# Side-chain changes in a minibinder for a *Vitreoscilla massiliensis* LexA family transcriptional regulator

Target sequence: MNAVDRAKKALGVTTDLAMAQALGVHATVIGGYKKRESVPLEQCIKIADKTGVDLNWLILGKGIAPDGTSTFTSSDFIKIPVYDIQASAGNGYHNEFEVIIDELWLSPEWVHQQGLYVKDLFCVEVLGDSMAHPPSLIMPKDKVLINRAVIDDDGVFLVRVGAALRLKRLQWLYDGRVTLISDNPIYQPETIDPENMGEAFQVLGHAHSKFGNLL

Starting binder sequence: SPLTWEDLRLIALALAADKEDKKKIDKVYDEADKKIDKVNDKYEKGKISEEERKDLIDTILAQSAVAVYDILEKKDPIAAPLYIAKFIQYGRNR

This is the structural model for those sequences.
Amino acid sequence: MNAVDRAKKALGVTTDLAMAQALGVHATVIGGYKKRESVPLEQCIKIADKTGVDLNWLILGKGIAPDGTSTFTSSDFIKIPVYDIQASAGNGYHNEFEVIIDELWLSPEWVHQQGLYVKDLFCVEVLGDSMAHPPSLIMPKDKVLINRAVIDDDGVFLVRVGAALRLKRLQWLYDGRVTLISDNPIYQPETIDPENMGEAFQVLGHAHSKFGNLL
Amino acid sequence: SPLTWEDLRLIALALAADKEDKKKIDKVYDEADKKIDKVNDKYEKGKISEEERKDLIDTILAQSAVAVYDILEKKDPIAAPLYIAKFIQYGRNR
Repeated sequence: MNAVDRAKKALGVTTDLAMAQALGVHATVIGGYKKRESVPLEQCIKIADKTGVDLNWLILGKGIAPDGTSTFTSSDFIKIPVYDIQASAGNGYHNEFEVIIDELWLSPEWVHQQGLYVKDLFCVEVLGDSMAHPPSLIMPKDKVLINRAVIDDDGVFLVRVGAALRLKRLQWLYDGRVTLISDNPIYQPETIDPENMGEAFQVLGHAHSKFGNLL
Repeated sequence: SPLTWEDLRLIALALAADKEDKKKIDKVYDEADKKIDKVNDKYEKGKISEEERKDLIDTILAQSAVAVYDILEKKDPIAAPLYIAKFIQYGRNR
């Protein structure tokens, strides 16, 4: 489907004459567009303004078609692996992410707008309810985007405690200890000294965003 | 201030992954400029109407944007969307 075919679809017409009438041009002008397989930029903008279609789709053949379907291929997205946090927490794993259970597909523009770098990103699927309460309200089956470039701040983080991977709210104390807080108040906070824990405690990254159904 | 055609060239060159792609992008812009010059010459000689001139130039712009997008996309999936967003901004504000 070339740009002229996309323009006809956007305008809801099937003939060159109908397209010419919709654009206010002579039918021979449409013949020129067809020969070049291109619609002039100003006409693409006019069509998009008139019809509400995605201008990327009209110009490139990529993006959201008028019927709401995506015309992007898998290569047009940033693919972030989604790991099973529970499977990684088994027999003393060194926070290895062995079980990929899904992919999160992100637009490159969104990643850029968030100030993120692809190399620092991975995702985990939440299994428990320890953060299933305000302020984070991270529910079971939510996918949480982790930024491994951020590890030394207060906030919600993916941490490893022994063999277990957990989402916790971290609060750093002036003496270098850290309080691990579950946002669900049924779970008690725990204060640890990372110096005494050695390799048994590791901050893996900041919980940047969550993706899940609204309650 | 509004983006210019030369601003888009500089943005594309800044987004290019390597020197090979910078050369390809420069070639796309150089060829576009030559085609635009030929269209303007035909118009000045009275061989095409103002409406035909505008349509032909806008076709050259659209085709060049697709070519640059394809060059950027092959090596950097973030660069190509950034470029086309700037191209669309240029088109709406010129």

The 94-residue binder met the target through helices 3 and 4. The site combined hydrophobic target residues, including Pro40, Leu41, Leu55, Leu60 and Pro108, with polar ones such as Tyr33, Arg36, Asp49, Lys62 and His112. All structures and effects on binding came from computational prediction, and none was measured.

## Step 1. N40L

The main point about N40L was that it left predicted binding essentially unchanged. Neither asparagine nor leucine at this helix 2 position made steady contact with the target, and the starting design remained the running best.

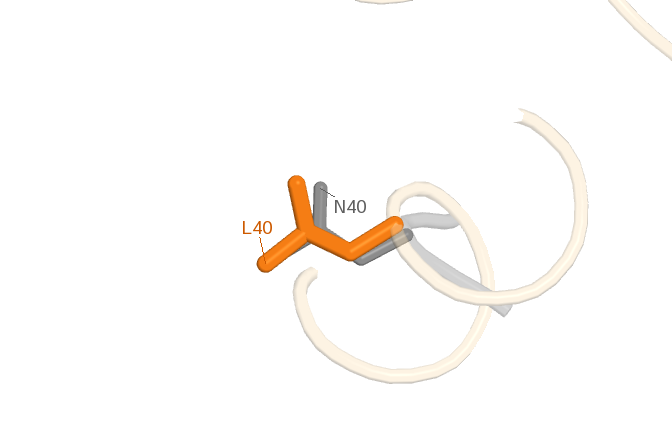
N40L, in the close-up colours of gray for the old side chain, orange for the new and blue for target residues, none of which is near enough to appear here. The close-ups each come from a single predicted structure, whose polar contacts are dashed; some don't hold up in repeat predictions, and the text doesn't count them.

## Step 2. T59E

In a word, the prediction for T59E was worse. Binder Thr59, in helix 3, had rested against target Arg36. Although glutamate could in principle pair with arginine, the variant could not be placed reliably on the target, leaving the cause unclear. It was discarded.

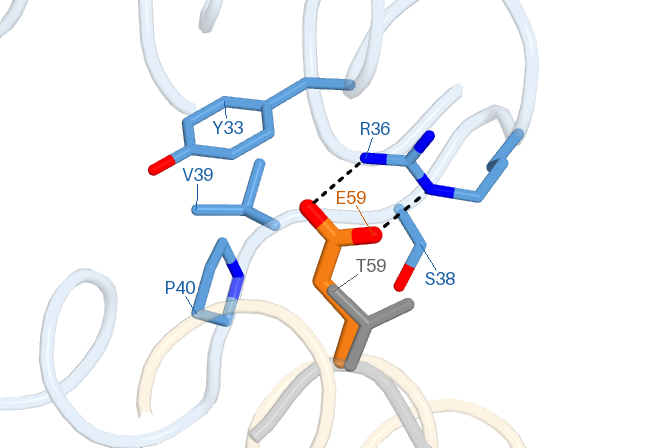
T59E with target Tyr33, Arg36, Ser38, Val39 and Pro40.

## Step 3. A62I

Regarding the target, the A62I variant was a better predicted binder than the running best, and replaced it. In helix 3, alanine had only grazed target Ser38, Val39 and Leu41, whereas isoleucine packed against Leu41, probably filling hydrophobic space. Binder Leu56 gained packing and Thr59 a hydrogen bond with target Arg36, while binder Asp55 lost its bond to target Tyr33.

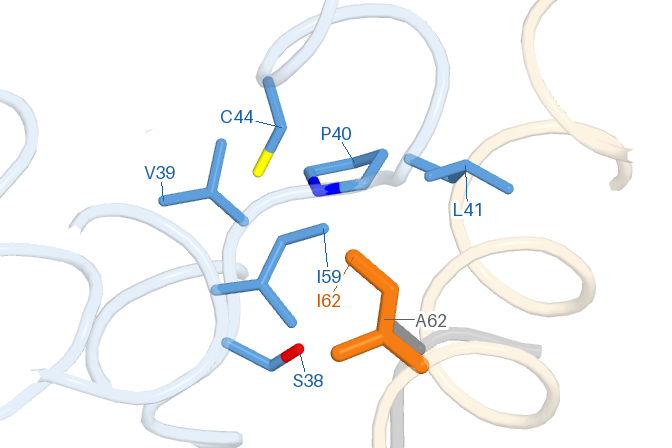
A62I with target Ser38 to Leu41, Cys44 and Ile59.

## Step 4. D58N and R92T

Together, D58N and R92T were predicted to weaken the interaction greatly, and were discarded. Binder Asp58, in helix 3, had hydrogen-bonded to the backbone of target Leu41 and Glu42. Binder Arg92, in helix 4, had lain against target Ile45 and formed a salt bridge with Asp49, which threonine cannot make. No reliable binding arrangement emerged, and the effects could not be separated.

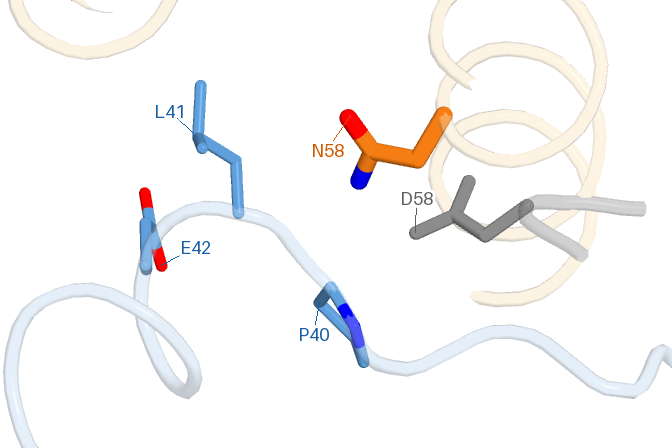
D58N with target Pro40, Leu41 and Glu42.

## Step 5. Y90W

The prediction for Y90W was, in short, neutral. Tryptophan reached from helix 4 to target Leu41, where tyrosine had made no stable contact. The extra packing brought no evident benefit, and Tyr90 stayed.

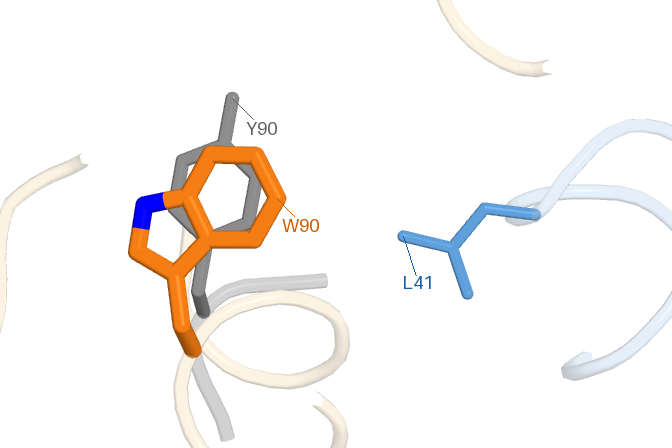
Y90W with target Leu41.

## Step 6. I84F

The I84F variant was predicted to bind the target better than the running best, and was carried forward. Isoleucine in helix 4 had contacted target Leu60, while phenylalanine also reached Asn56 and Ile59. The binder shifted, and its Gln63 lost a hydrogen bond to the backbone of target Arg36. The ring's broader coverage of this largely hydrophobic patch probably outweighed that loss.

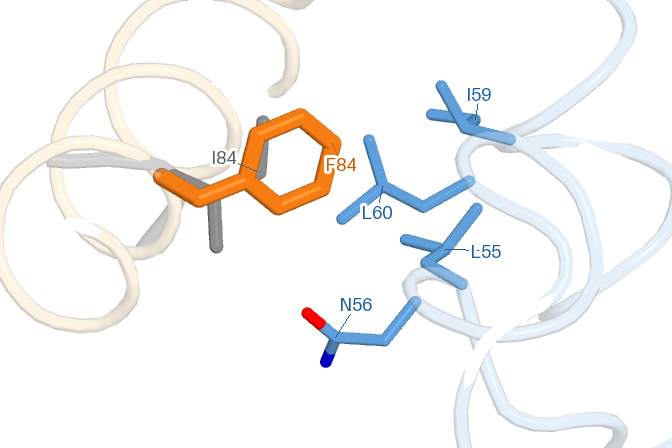
I84F with target Leu55, Asn56, Ile59 and Leu60.

## Step 7. L82W

The key result for L82W was a weaker predicted interaction, so it was dropped. Leucine in helix 4 had touched target His112, and tryptophan added Val111, Tyr117 and Val118. The binder moved, however, suggesting that the bulky ring fitted only at a cost elsewhere.

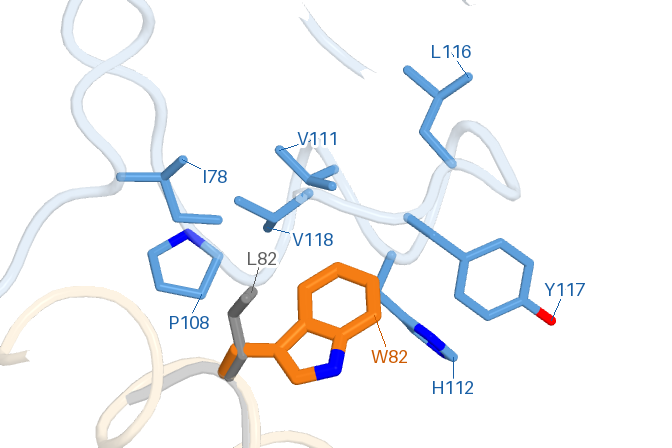
L82W, with the old binder overlaid on the new pose, among target residues including Val111, His112, Tyr117 and Val118.

## Step 8. P81V and G91A

Summed up in a word, P81V with G91A was predicted to be worse, and neither was kept. Both lay in helix 4. Valine lost proline's contact with target Pro108, while alanine pressed against target Leu41, which glycine had merely brushed. The binder shifted, and either change could have been responsible.

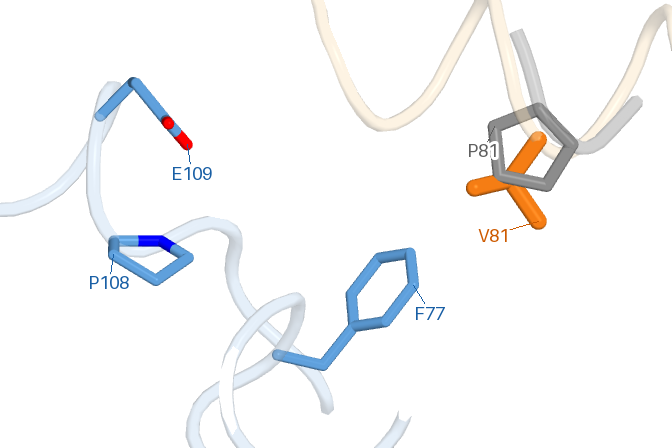
P81V with target Phe77, Pro108 and Glu109.

## Step 9. D58S

Against the target, the D58S variant was a far worse predicted binder than the running best, and was discarded. Serine still touched target Pro40 and Leu41 but lacked aspartate's hydrogen bonds to the Leu41 and Glu42 backbone. Binder Thr59 also lost its bond to target Arg36. These losses apparently outweighed removing a negative charge near Glu42.

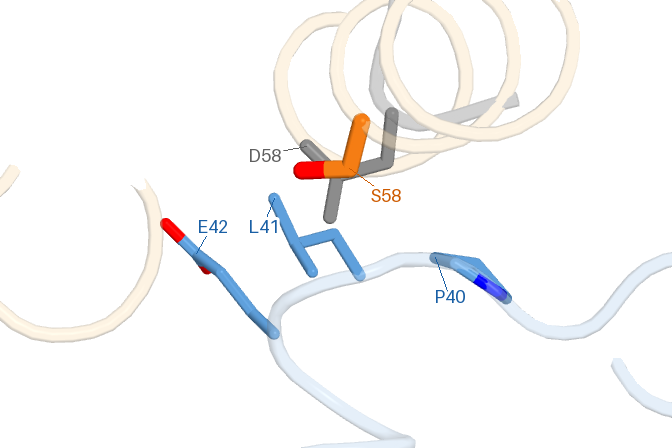
D58S with target Pro40, Leu41 and Glu42.

## Step 10. K86Y and I88L

Combined, K86Y and I88L left the predicted interaction about the same, and were not adopted. In helix 4, Tyr86 reached target His112, which lysine had not steadily contacted, and Leu88 preserved isoleucine's packing on target Leu55. The binder shifted, bringing its Ala85 against His112 too, without a net gain.

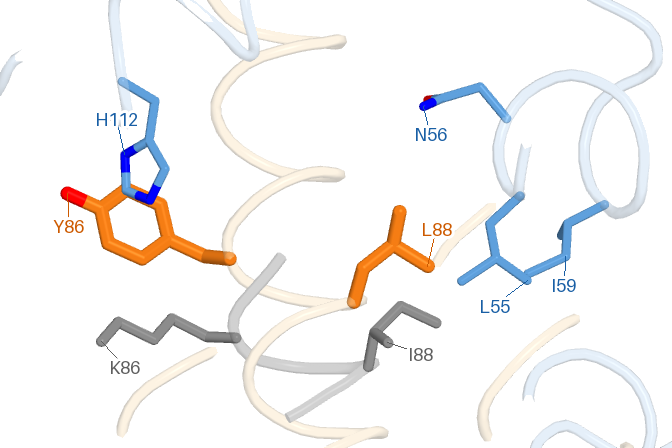
K86Y and I88L with target Leu55, Asn56, Ile59 and His112.

## Step 11. D55I

In brief, the prediction for D55I was much worse, and it was dropped. Isoleucine kept this helix 3 position against target Pro40, but the hydrogen bond between binder Thr59 and target Arg36 disappeared. A hydrophobic side chain probably suited the surroundings of Arg36 poorly.

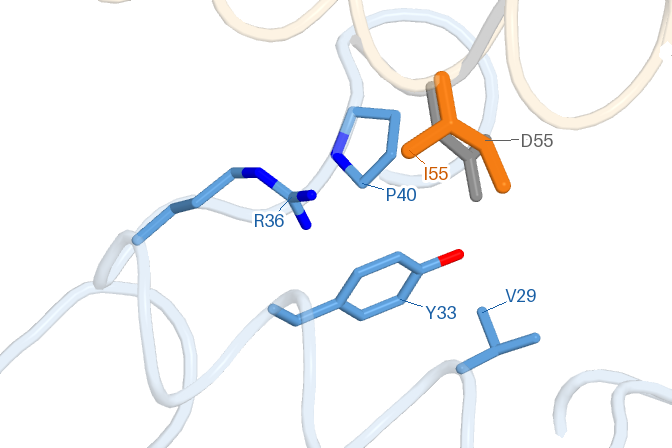
D55I with target Val29, Tyr33, Arg36 and Pro40.

## Step 12. D55N

The D55N variant was a worse predicted binder than the running best, so Asp55 stayed. Asparagine likewise kept the target Pro40 contact, and binder Thr59 again lost its bond to target Arg36. The smaller penalty than with isoleucine suggested that polarity helped but could not replace the negative charge.

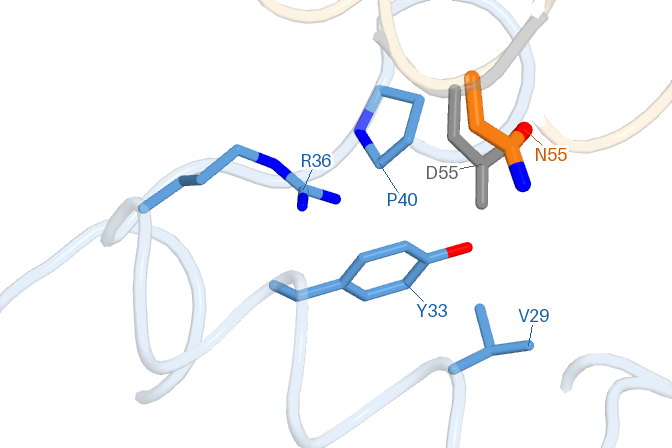
D55N with target Val29, Tyr33, Arg36 and Pro40.

## Step 13. D58G and P81V

The main finding for D58G with P81V was a stronger predicted interaction, and both were carried forward. Gly58 gave up aspartate's contacts and its charge near target Glu42, forming a backbone-to-backbone hydrogen bond with target Leu41. Val81 maintained the contact with target Pro108.

As the binder shifted, its Asp55 regained target Tyr33 and its Leu61 met Leu41, while its Leu56 and Thr59 left target Arg36. Glycine may have allowed a closer backbone approach than serine had, but neither change was tested alone.

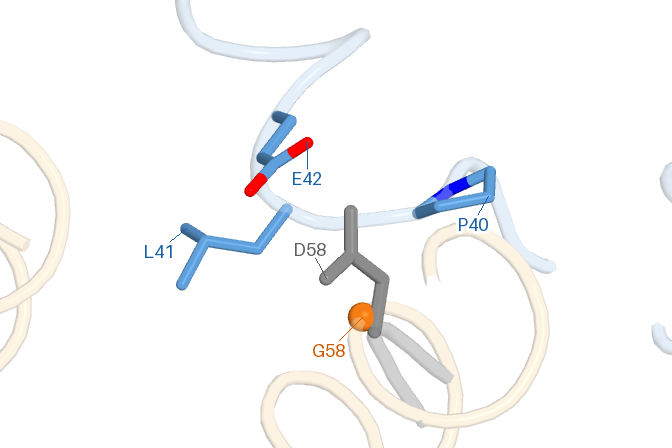
D58G with target Pro40, Leu41 and Glu42.

## Step 14. K86Y

In a word, the prediction for K86Y was better, and it joined the running best. Unlike lysine, tyrosine packed against target His112, a suitable partner for an aromatic ring. Binder Ala85 also met His112 and Gln89 hydrogen-bonded to it, while binder Leu82 moved from His112 to target Pro108. The contrast with step 10 could have reflected the absence of I88L or the changes adopted since.

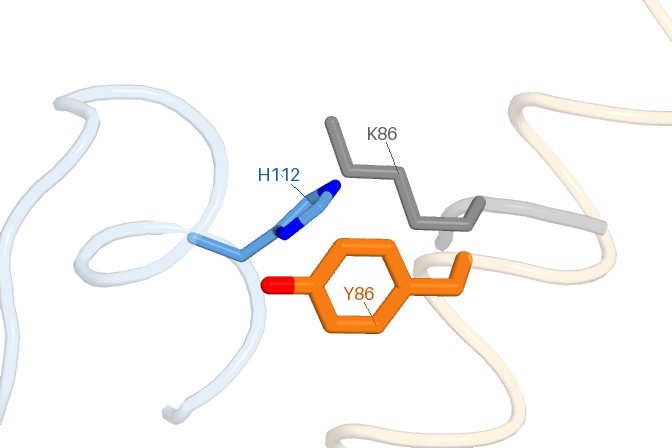
K86Y with target His112.

## Step 15. K42E and G58N

The variant with K42E and G58N was predicted to bind less well than the running best, and was discarded. Binder position 42, in helix 2, made no steady target contact before or after. Asn58 kept the backbone bond to target Leu41, added one to the Glu42 backbone and packed against Pro40 through Glu42. These added contacts did not explain the decline, which could not be assigned to either change.

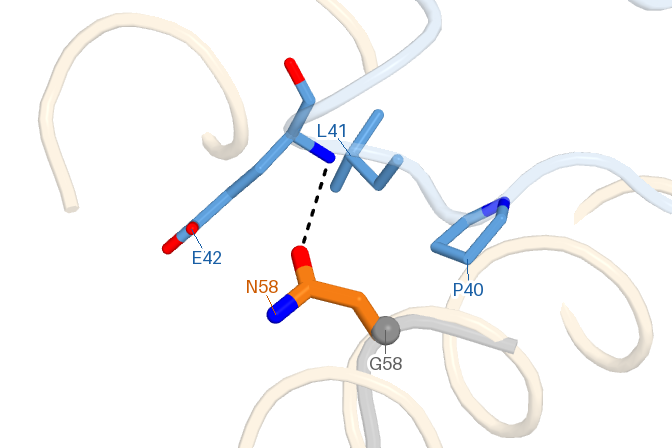
G58N with target Pro40, Leu41 and Glu42.

## Step 16. F87Y

The notable effect of F87Y was a much weaker predicted interaction, and it was dropped. Both rings packed from helix 4 against target Leu41. Binder Ile62 gained target Cys44, but binder Leu61 and Val66 lost target Leu41 and Leu60, respectively. The added hydroxyl probably disturbed this hydrophobic cluster.

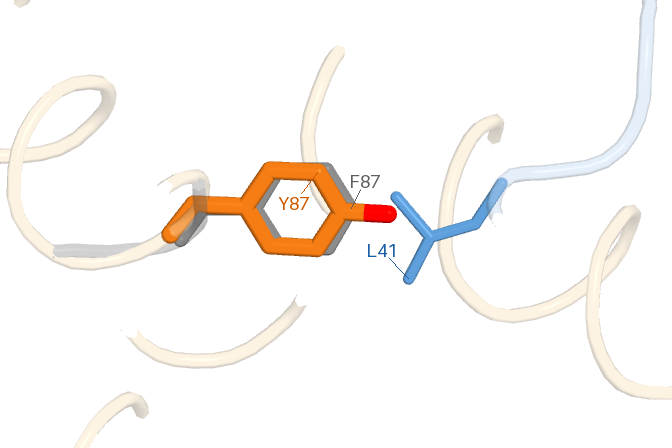
F87Y with target Leu41.

## Step 17. G91A

Put simply, the prediction for G91A alone was worse, and Gly91 stayed. Glycine had scarcely touched target Leu41 and Ile45, whereas alanine packed against Leu41, and binder Ile62 gained target Cys44. Together with step 8, this suggested little room for even a methyl group, although the contacts did not establish the cause.

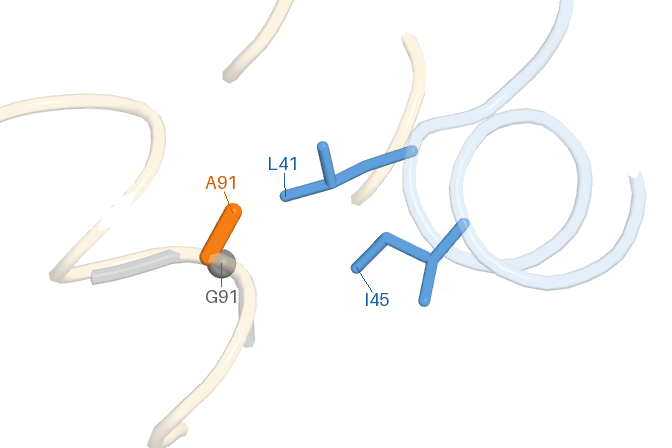
G91A with target Leu41 and Ile45.

## The final design and what the target favors

The best design came from step 14 and carried D58G, A62I, P81V, I84F and K86Y. It was predicted to bind far better than the starting design, with a confidently modelled interface.

Final binder sequence: SPLTWEDLRLIALALAADKEDKKKIDKVYDEADKKIDKVNDKYEKGKISEEERKDLIGTILIQSAVAVYDILEKKDPIAAVLYFAYFIQYGRNR

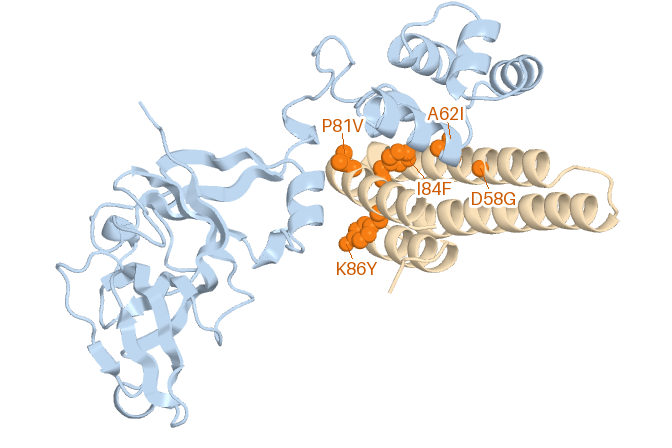
The final complex, with the target pale blue, the binder pale orange and side chains differing from the start as orange spheres.

The predictions favored hydrophobic side chains at the centre: binder Leu61, Ile62 and Phe87 against target Leu41, binder Val66 and Phe84 against target Leu60, and binder Ile88 against target Leu55. An aromatic residue at binder position 86 suited target His112. Glycine at 58, bonded through its backbone to Leu41, was favored in combination with Val81 against target Pro108.

Around this core, they favored an acidic residue at binder position 55, which in the final model paired with target Arg36 and hydrogen-bonded to Tyr33. Binder Glu73, Arg92 and Arg94 formed salt bridges with target Lys62, Asp49 and Glu42, respectively, though none was tested individually.

The predictions disfavored removing the charge at binder position 55, serine at 58, glutamate at 59, tryptophan at 82, a hydroxyl on the ring at 87 and alanine in place of Gly91. Additional contacts alone did not reliably improve predicted binding.